# A nanobody against avian Golgi-associated plant pathogenesis-related protein 1

The target, Golgi-associated plant pathogenesis-related protein 1 from birds: ASKQFAEEVLKAHNDYRKKHGVPPLKLCKKLNRGAQQYAEELATTRVLKHSSESANGKCGENLAWASYDQPGKDVADRWYSEIKNYSFQNPGFSSGTGHFTAMVWKNTKKMGVGKASASDGSTFVVARYDPAGNVVNPGYYEENVLPPRK

The starting nanobody, numbered sequentially along its chain: QVQLVESGGGLVQAGGSLRLSCAASGRTDSIYAIGWFRQAPGKERESVAAIPFINDRTHYADSVKGRFTISRDNSKNTVYLQMNSLKPEDTAVYYCAAEPIGGYGPGGYAAYWGQGTQVTVSS

Here is the predicted structure of the unmutated complex.
């Protein structure tokens, strides 16, 4: 992804993280390269699935597809919108919340961003996070997914 | 599950107009955007237009800008593609697709797809 796109995605993440009282993320060159390589693979196959790196817990990962080129803020906004499904009174994994919880995971320190276009004009965006969030062991969601301040 | 039904296709003379509809049903609260694709015989499908439900910022392919308008009704369950100044190269099967919130779709695709509606533009 372009430097500008990655910075837009990062800024949107950090604006949301500030609302939740957690430290900002920094871009990581290794995560950017890995995210970009995977975005290109998705654009070739057009099969939206998580990478083996994510499935093996080596990084966290958010994916997005759209039929058009996506601004970085819009991508982050759509992932964050899953907050509407999350219960701070019953913290934990729940279907349709995983993009939000990955974005605001307190202990995550670094992110990387990739974007690729498919031949039909659609785009795939990959964000990767280190340390990986969405750890389902007891206590981890309470510690890492804090409610918004105010 | 989301189901999409396209309608409004047909035969029209060059320079004419046609309005396609995409009616969504099922878990429509899980839709982030609806878009239109088209596929002409012997060609890959291509994106035509899209409208996100979150911000109404419409998107168009360069080949249709100024001629096609995407819109949705107030219920946000039906999306329209108004096609004006039609050309023979607009002849294709037109599909609507629903992008889920979060960007995942079943079956490894990012979207739910309709059955398609034929548009034929004669010279």
């Amino acid at each position: 992804a372009s430097k500008q796109f990655a910075e837009e995605v990062l800024k949107a993440h950090n604006d949301y993280r500030k609302k939740h009282g957690v430290p900002p993320l920094k871009l990581c060159k290794k995560l950017n390269r890995g995210a970009q390589q995977y975005a290109e693979e998705l654009a070739t196959t057009r099969v939206l699935k998580h990478s083996s790196e994510s499935a093996n817990g080596k990084c966290g990962e958010n994916l997005a597809w759209a039929s058009y080129d996506q601004p970085g803020k819009d991508v982050a906004d759509r992932w964050y919108s899953e907050i509407k499904n999350y219960s701070f009174q019953n913290p934990g994994f729940s279907s349709g919340t995983g993009h939000f919880t990955a974005m605001v995971w307190k202990n995550t320190k670094k992110m990387g961003v990739g974007k690729a276009s498919a031949s039909d004009g659609s785009t795939f965006v990959v964000a990767r996070y280190d340390p990986a969030g969405n750890v389902v062991n007891p206590g981890y969601y309470e510690e890492n997914v804090l409610p918004p301040r105010k | 599950q989301v189901q999409l039904v396209e309608s409004g296709g047909g035969l029209v003379q060059a320079g004419g107009s046609l309005r396609l509809s995409c009616a969504a049903s099922g878990r429509t609260d899980s839709i982030y955007a609806i878009g239109w694709f088209r596929q002409a015989p012997g060609k890959e499908r291509e994106s035509v237009a899209a409208i996100p439900f979150i911000n109404d910022r419409t998107h168009y392919a360069d080949s249709v800008k100024g001629r096609f308008t995407i819109s949705r009704d107030n219920s946000k369950n039906t999306v329209y593609l108004q096609m004006n100044s039609l050309k023979p190269e607009d002849t294709a099967v037109y599909y609507c697709a629903a992008e889920p919130i979060g960007g995942y779709g079943p079956g490894g695709y990012a979207a739910y797809w309709g059955q398609g509606t034929q548009v034929t533009v004669s010279s």

All structures and binding changes here are computed predictions, not measurements.

## Y32D/G35L

In the binder's CDR1, Y32 rests against the target's R78, while G35 only grazes the target's S67. Under Y32D/G35L, interaction with the target is predicted to be disfavoured, and the starting design remains the baseline. The variant has no reliable placement on the target. Losing the aromatic ring or crowding the glycine site could each be responsible.

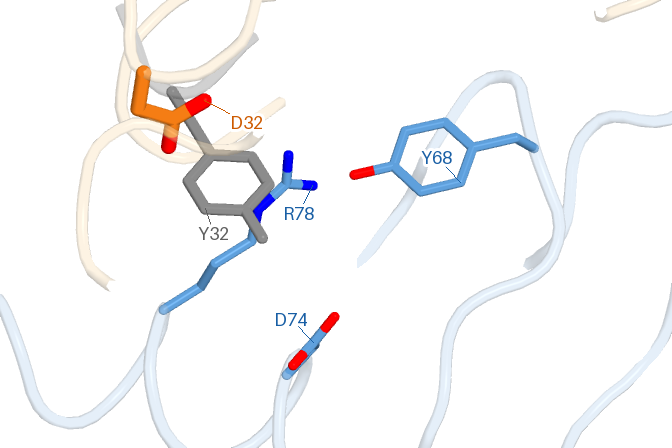
Y32D near the target's Y68, D74 and R78, with the old side chain gray, the new one orange and target residues blue. These views use one predicted model apiece and draw its polar contacts as dashes; the text goes by what most predictions agree on, which may be fewer bonds.

## G35L/A110M

G35L now accompanies a substitution at CDR3's A110, which sits against the target's L48 and W65. Predicted engagement is reduced relative to the baseline, and no convincing complex emerges. G35L is common to both variants so far, which makes bulk there a suspect, but neither tests it alone.

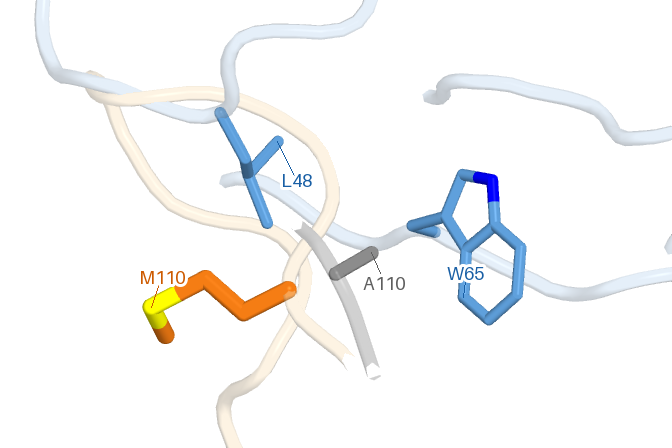
A110M, overlaid on the baseline pose, beside the target's L48 and W65.

## D29N

D29, in CDR1, forms a backbone hydrogen bond with the target's K84. With D29N, the modelled hold is neither tighter nor looser, so the baseline stands. The asparagine makes no lasting contact, and the binder's G102 loses its backbone bond to the target's H99. Neither bond seems to matter much here.

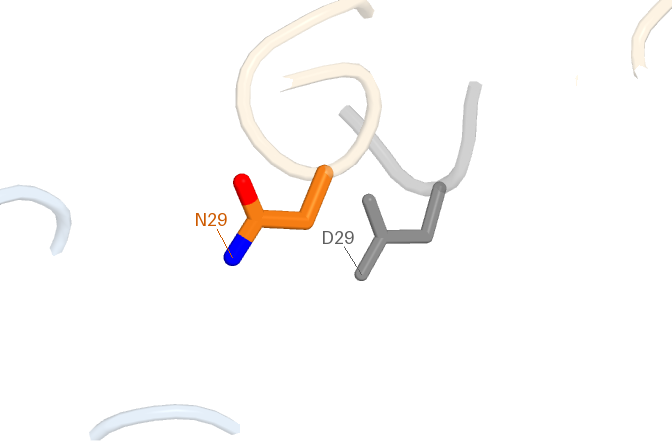
D29N, with no target residue near enough to draw.

## G108D

G108, in CDR3, pairs backbone to backbone with the target's L48. Aspartate here is predicted to tighten the grip, and G108D becomes the baseline.

D108 itself has no persistent partner. Instead, the neighbouring Y109 gains a hydrogen bond to the target's D120 and packs against its F124, while the binder's G102 and A110 let go of the target's H99 and W65, respectively. The benefit is probably indirect: aspartate allows fewer backbone conformations than glycine and may settle the loop differently.

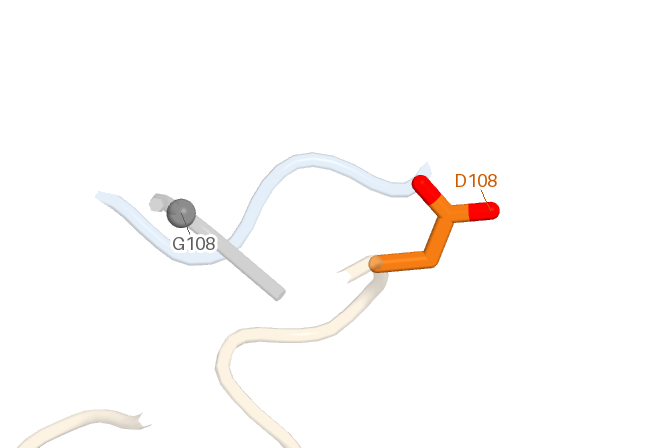
G108D, with the old binder overlaid on the new pose and no target residue within drawing range.

## A50E

A50, in CDR2, lies against the ring of the target's Y68. Under A50E, the computed interaction is strongly disfavoured, and alanine stays. The variant finds no dependable pose. A site that suits a methyl group probably lacks room for glutamate, and burying a charge would add to the cost.

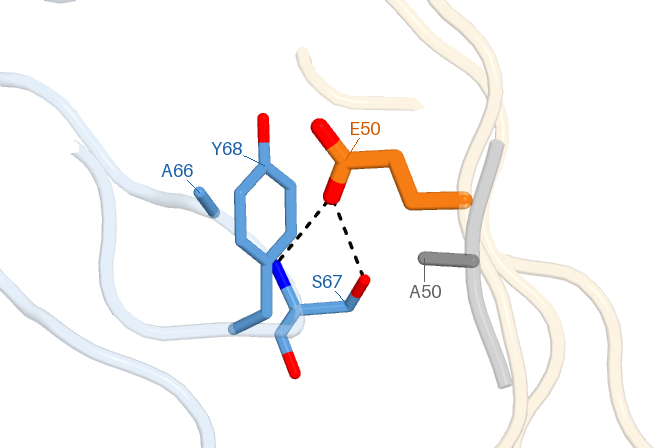
A50E beside the target's A66, S67 and Y68.

## Y109L

CDR3's Y109 packs against the target's R46, W65 and F124 and hydrogen-bonds to its D120. Y109L lowers predicted engagement and is not kept. Leucine merely brushes the target's W65, although the binder's Y104 picks up the target's H50. That may be too little compensation for the lost ring and hydroxyl on this baseline.

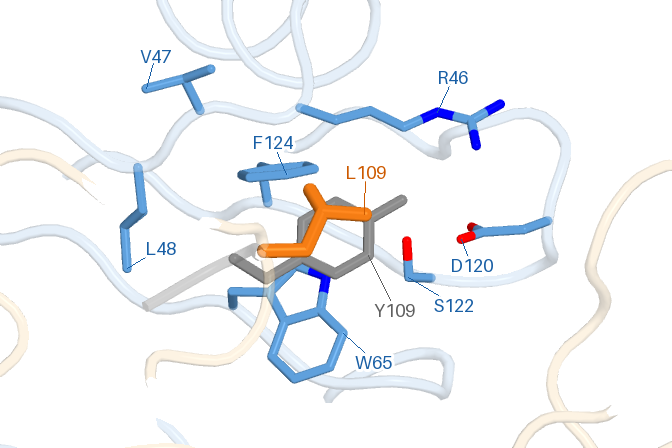
Y109L among target residues including R46, W65, D120 and F124.

## Y104H/Y109L

The same leucine substitution is combined with histidine at CDR3's Y104, whose ring leans on the target's L48 in the baseline. The predicted hold is much looser, with no credible pose, and both tyrosines stay. Since the drop exceeds that of Y109L alone, Y104H probably adds a penalty in this pairing, perhaps because a smaller, more polar ring covers leucine poorly.

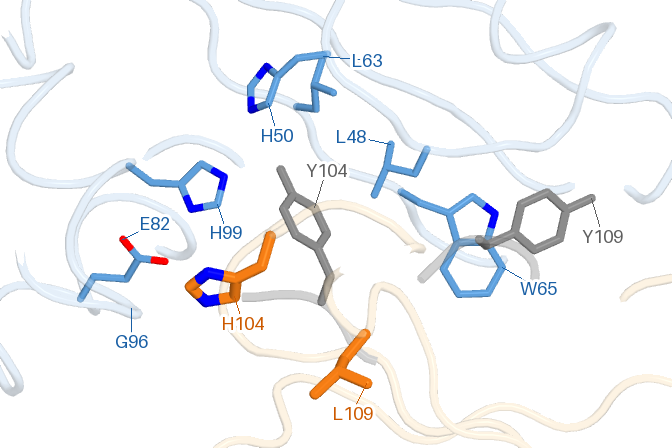
Y104H/Y109L, overlaid on the baseline pose, near target residues including L48, H50, W65 and H99.

## A33P

A33, in CDR1, has no consistent contact with the target. Proline here loosens the modelled grip, leaving the baseline unchanged.

P33 makes no steady contact either, but its surroundings change. The binder's Y32 leaves the target's R78, and the binder's E99 loses the target's A66 and its bond to the S67 backbone. New contacts, from the binder's P52 to the target's Y68 and from its G103 backbone to the target's E82, apparently do not compensate. Something larger or stiffer than alanine may disturb the neighbouring loops.

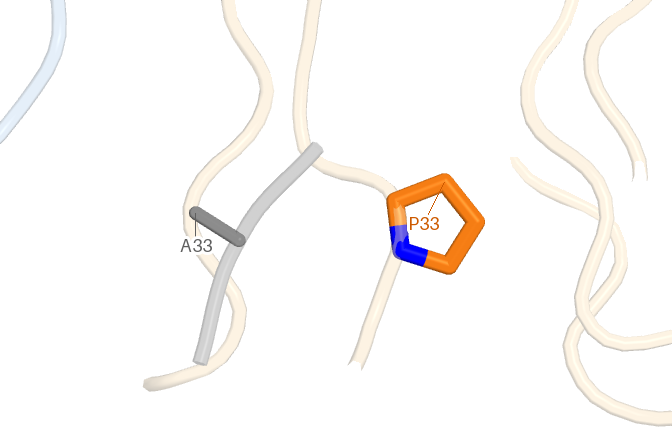
A33P, with the old binder superposed on the new pose and no target residue close enough to show.

## P100L

P100, in CDR3, hydrogen-bonds through its backbone to the target's R78. Under P100L, interaction is predicted to be strongly favoured, and leucine joins G108D in the baseline. L100 keeps the same bond and adds no other, so the contacts do not explain the gain. Releasing proline's backbone constraint may let the loop sit more comfortably.

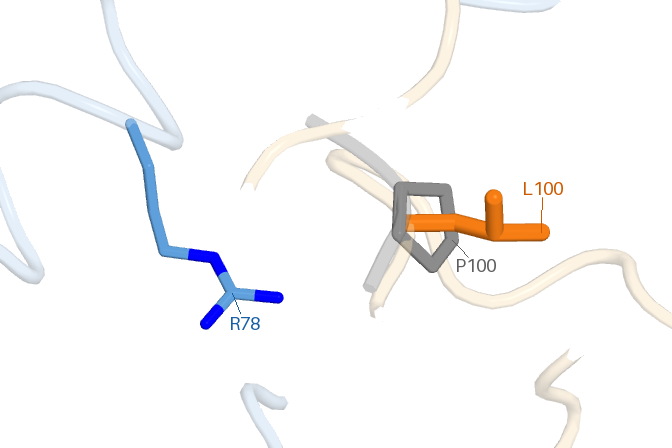
P100L next to the target's R78.

## E99D

CDR3's E99 lies along the target's W65, A66 and S67, hydrogen-bonding to both the backbone and the side chain of that serine. Shortening it to aspartate sharply reduces predicted engagement, so glutamate stays.

D99 keeps both hydrogen bonds, but the pose shifts. The binder's Y109 loses the target's R46, W65 and D120, while the binder's F37 and R45 gain D120 and its A111 gains W65. Reaching the same serine with one less methylene may pull the rest of the interface out of register.

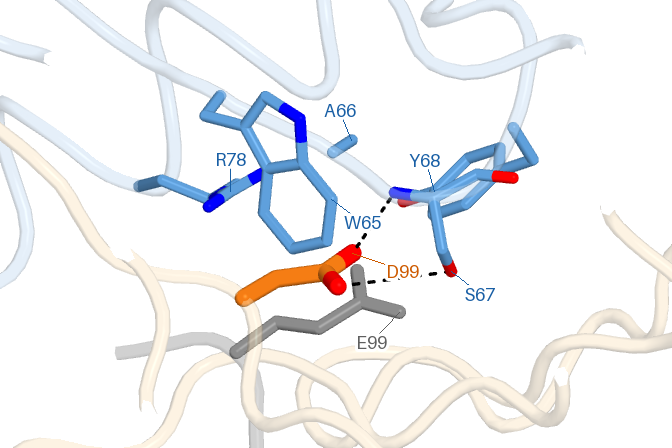
E99D with the target's W65, A66, S67, Y68 and R78.

## P52V

P52, in CDR2, makes only glancing contact with the target's Y68. With P52V, the computed hold is far looser, and the substitution is dropped.

Valine does pack on that tyrosine, but the binder shifts. Its N55 loses a hydrogen bond to the target's D74, and its Y109 leaves the target's R46 and W65, although its R45 and G102 gain bonds to the target's D120 and H99. Proline's value probably lies in shaping CDR2.

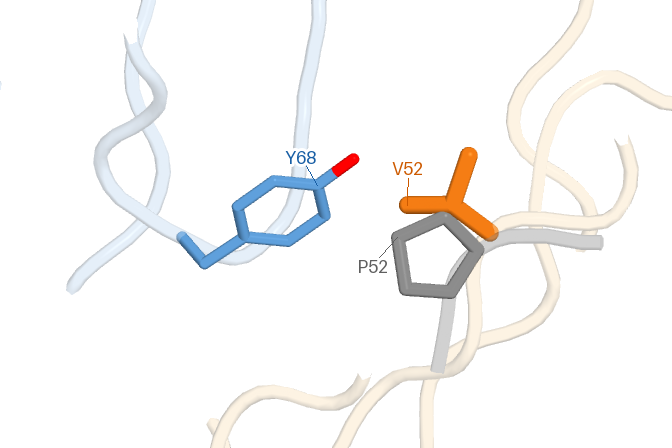
P52V beside the target's Y68.

## A50L

The binder's A50, against the target's Y68, is now replaced by leucine. The predicted grip is greatly loosened, no trustworthy pose is found, and alanine again stays. Because a hydrophobic side chain fares as badly as glutamate did, size is the likelier problem.

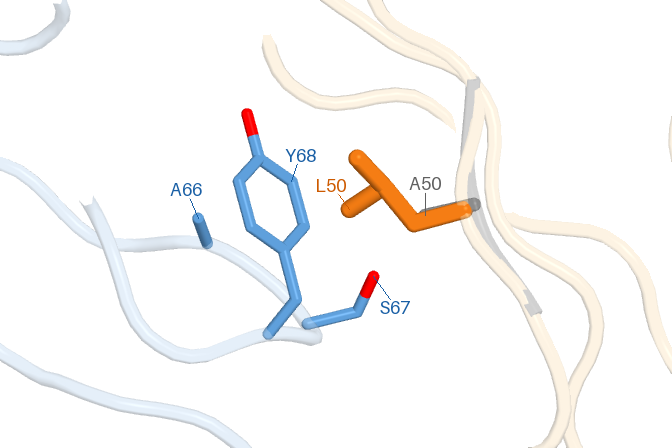
A50L, placed on the baseline pose, near the target's A66, S67 and Y68.

## I101E

I101, in CDR3, packs against the target's helical E82. Under I101E, the modelled interaction is heavily disfavoured, and isoleucine is retained.

Glutamate forms a salt bridge with the target's K84, but the binder's D29 loses its bond to that lysine; the binder's A111 also gains the target's W65. An exposed salt bridge is often worth little, and this one probably cannot repay the lost packing and a negative charge near the target's E82.

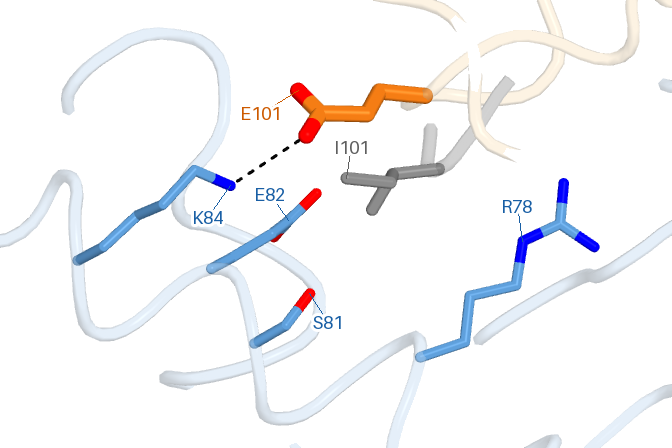
I101E near the target's R78, S81, E82 and K84.

## Y32F/A97V

The binder's Y32 rests on the target's R78, while A97, at the base of CDR3, has no stable target contact. Y32F/A97V improves predicted engagement, and both substitutions enter the baseline.

F32 still packs on the arginine, so the hydroxyl appears dispensable, and V97 now reaches the target's W65. The binder's F37 and I54 also gain packing on the target's D120 and D77, respectively. Better cover of the tryptophan is a plausible reason, but neither substitution can be credited alone.

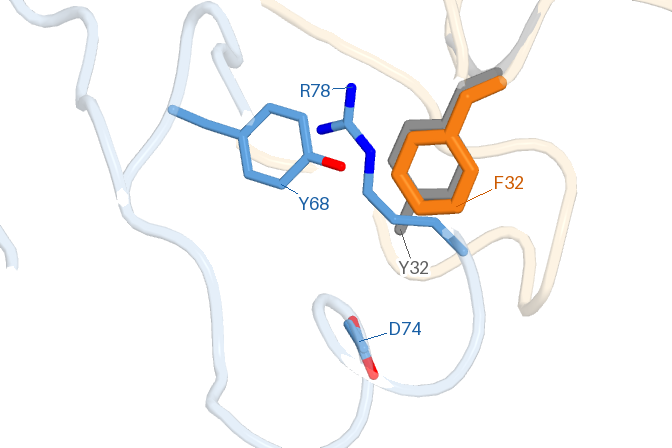
Y32F near the target's Y68, D74 and R78.

## Y109E

The binder's Y109 still touches the target's R46, W65, F124 and D120. With Y109E, the predicted hold is about the same, and the baseline keeps tyrosine.

Glutamate has no steady contact, and the binder's S47, I54 and A110 lose packing. In exchange, its Y104 meets the target's H99, and its R45 forms a salt bridge with the target's D120, despite nearing the like-charged R46. This rearrangement may offset the losses. Given the leucine result on an earlier baseline, the tyrosine's worth seems to depend on what replaces its contacts.

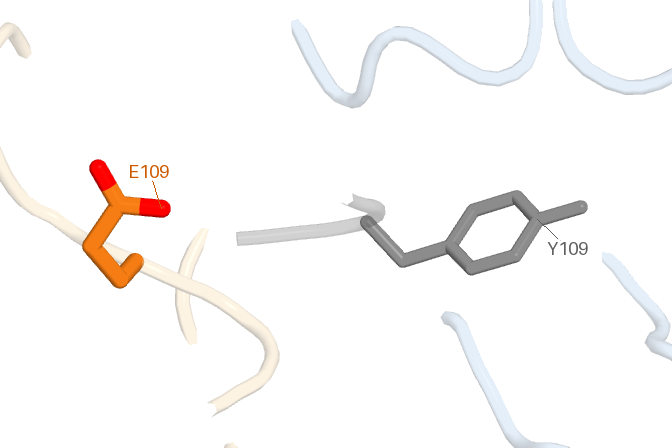
Y109E, with the old binder aligned to the new pose and no target residue near enough to draw.

## E99D again

On the current baseline, the binder's E99 still spans the target's W65, A66 and S67. Aspartate once more loosens the predicted grip severely and is not adopted.

D99 preserves all the local contacts, and the binder's H59 gains the target's P71. However, the binder's F37, S47 and Y109 lose packing on the target's W65, S67 and R46, respectively. Again the damage appears elsewhere, suggesting that glutamate's length sets the spacing between the proteins.

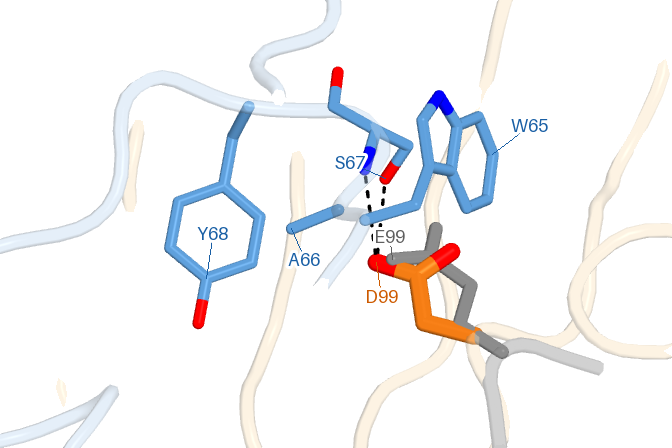
E99D alongside the target's W65, A66, S67 and Y68.

## A33Q

The binder's A33 now just skims the target's Y68. Under A33Q, interaction is predicted to be strongly disfavoured, with no well-defined pose, and the baseline stands. Together with the proline result, this suggests a site with little room for more than alanine.

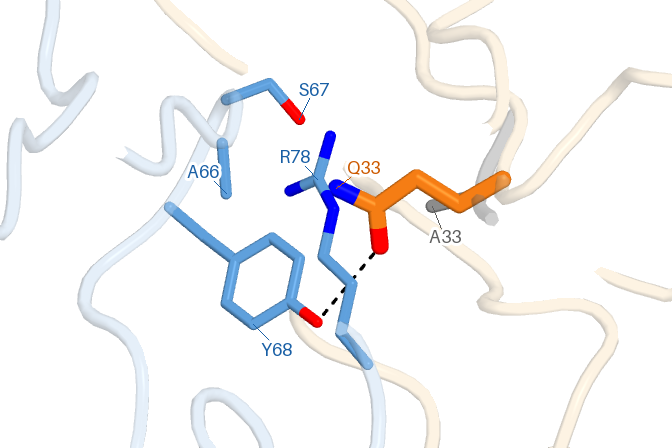
A33Q near the target's A66, S67, Y68 and R78.

## What the predictions favor

The best design carries Y32F/A97V/P100L/G108D, has a confidently modelled interface, and is predicted to bind far better than the start: QVQLVESGGGLVQAGGSLRLSCAASGRTDSIFAIGWFRQAPGKERESVAAIPFINDRTHYADSVKGRFTISRDNSKNTVYLQMNSLKPEDTAVYYCVAELIGGYGPGDYAAYWGQGTQVTVSS

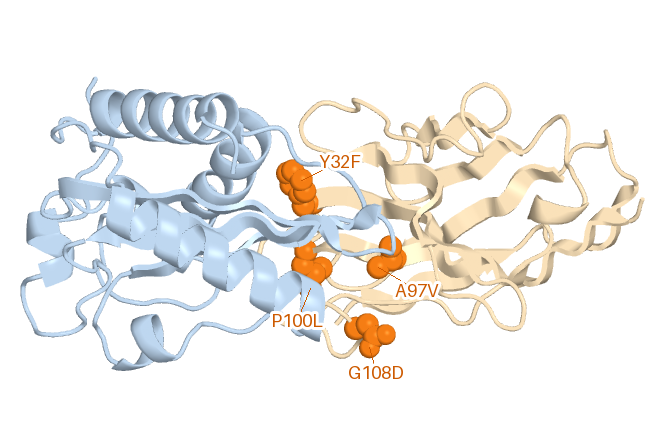
The final complex, with the target pale blue, the binder pale orange and side chains that differ from the start as orange spheres.

The predictions favor a binder built around the target's W65–Y68 stretch. The binder's F37, V97 and Y109 cover W65, although Y109 can give way to glutamate with little change. A full-length glutamate at binder position 99 hydrogen-bonds to the target's S67, as does framework S47. The target's Y68 is met by the binder's A50, P52 and H59, with a small side chain preferred at 50 and proline at 52.

On the target's helical side, the favored design places an aromatic ring at binder position 32 against R78 and hydrophobic I101 against E82. At the other edge, framework E44 pairs with the target's R46 and S119. Within CDR3, leucine at 100 and aspartate at 108 are preferred, probably for their effect on loop shape.

The predictions argue against enlarging the binder's A33 or A50, shortening E99, swapping P52 for valine or making position 101 acidic, and more tentatively against bulk at 35 or histidine at 104. A new local contact is a poor trade when it displaces the rest of the interface.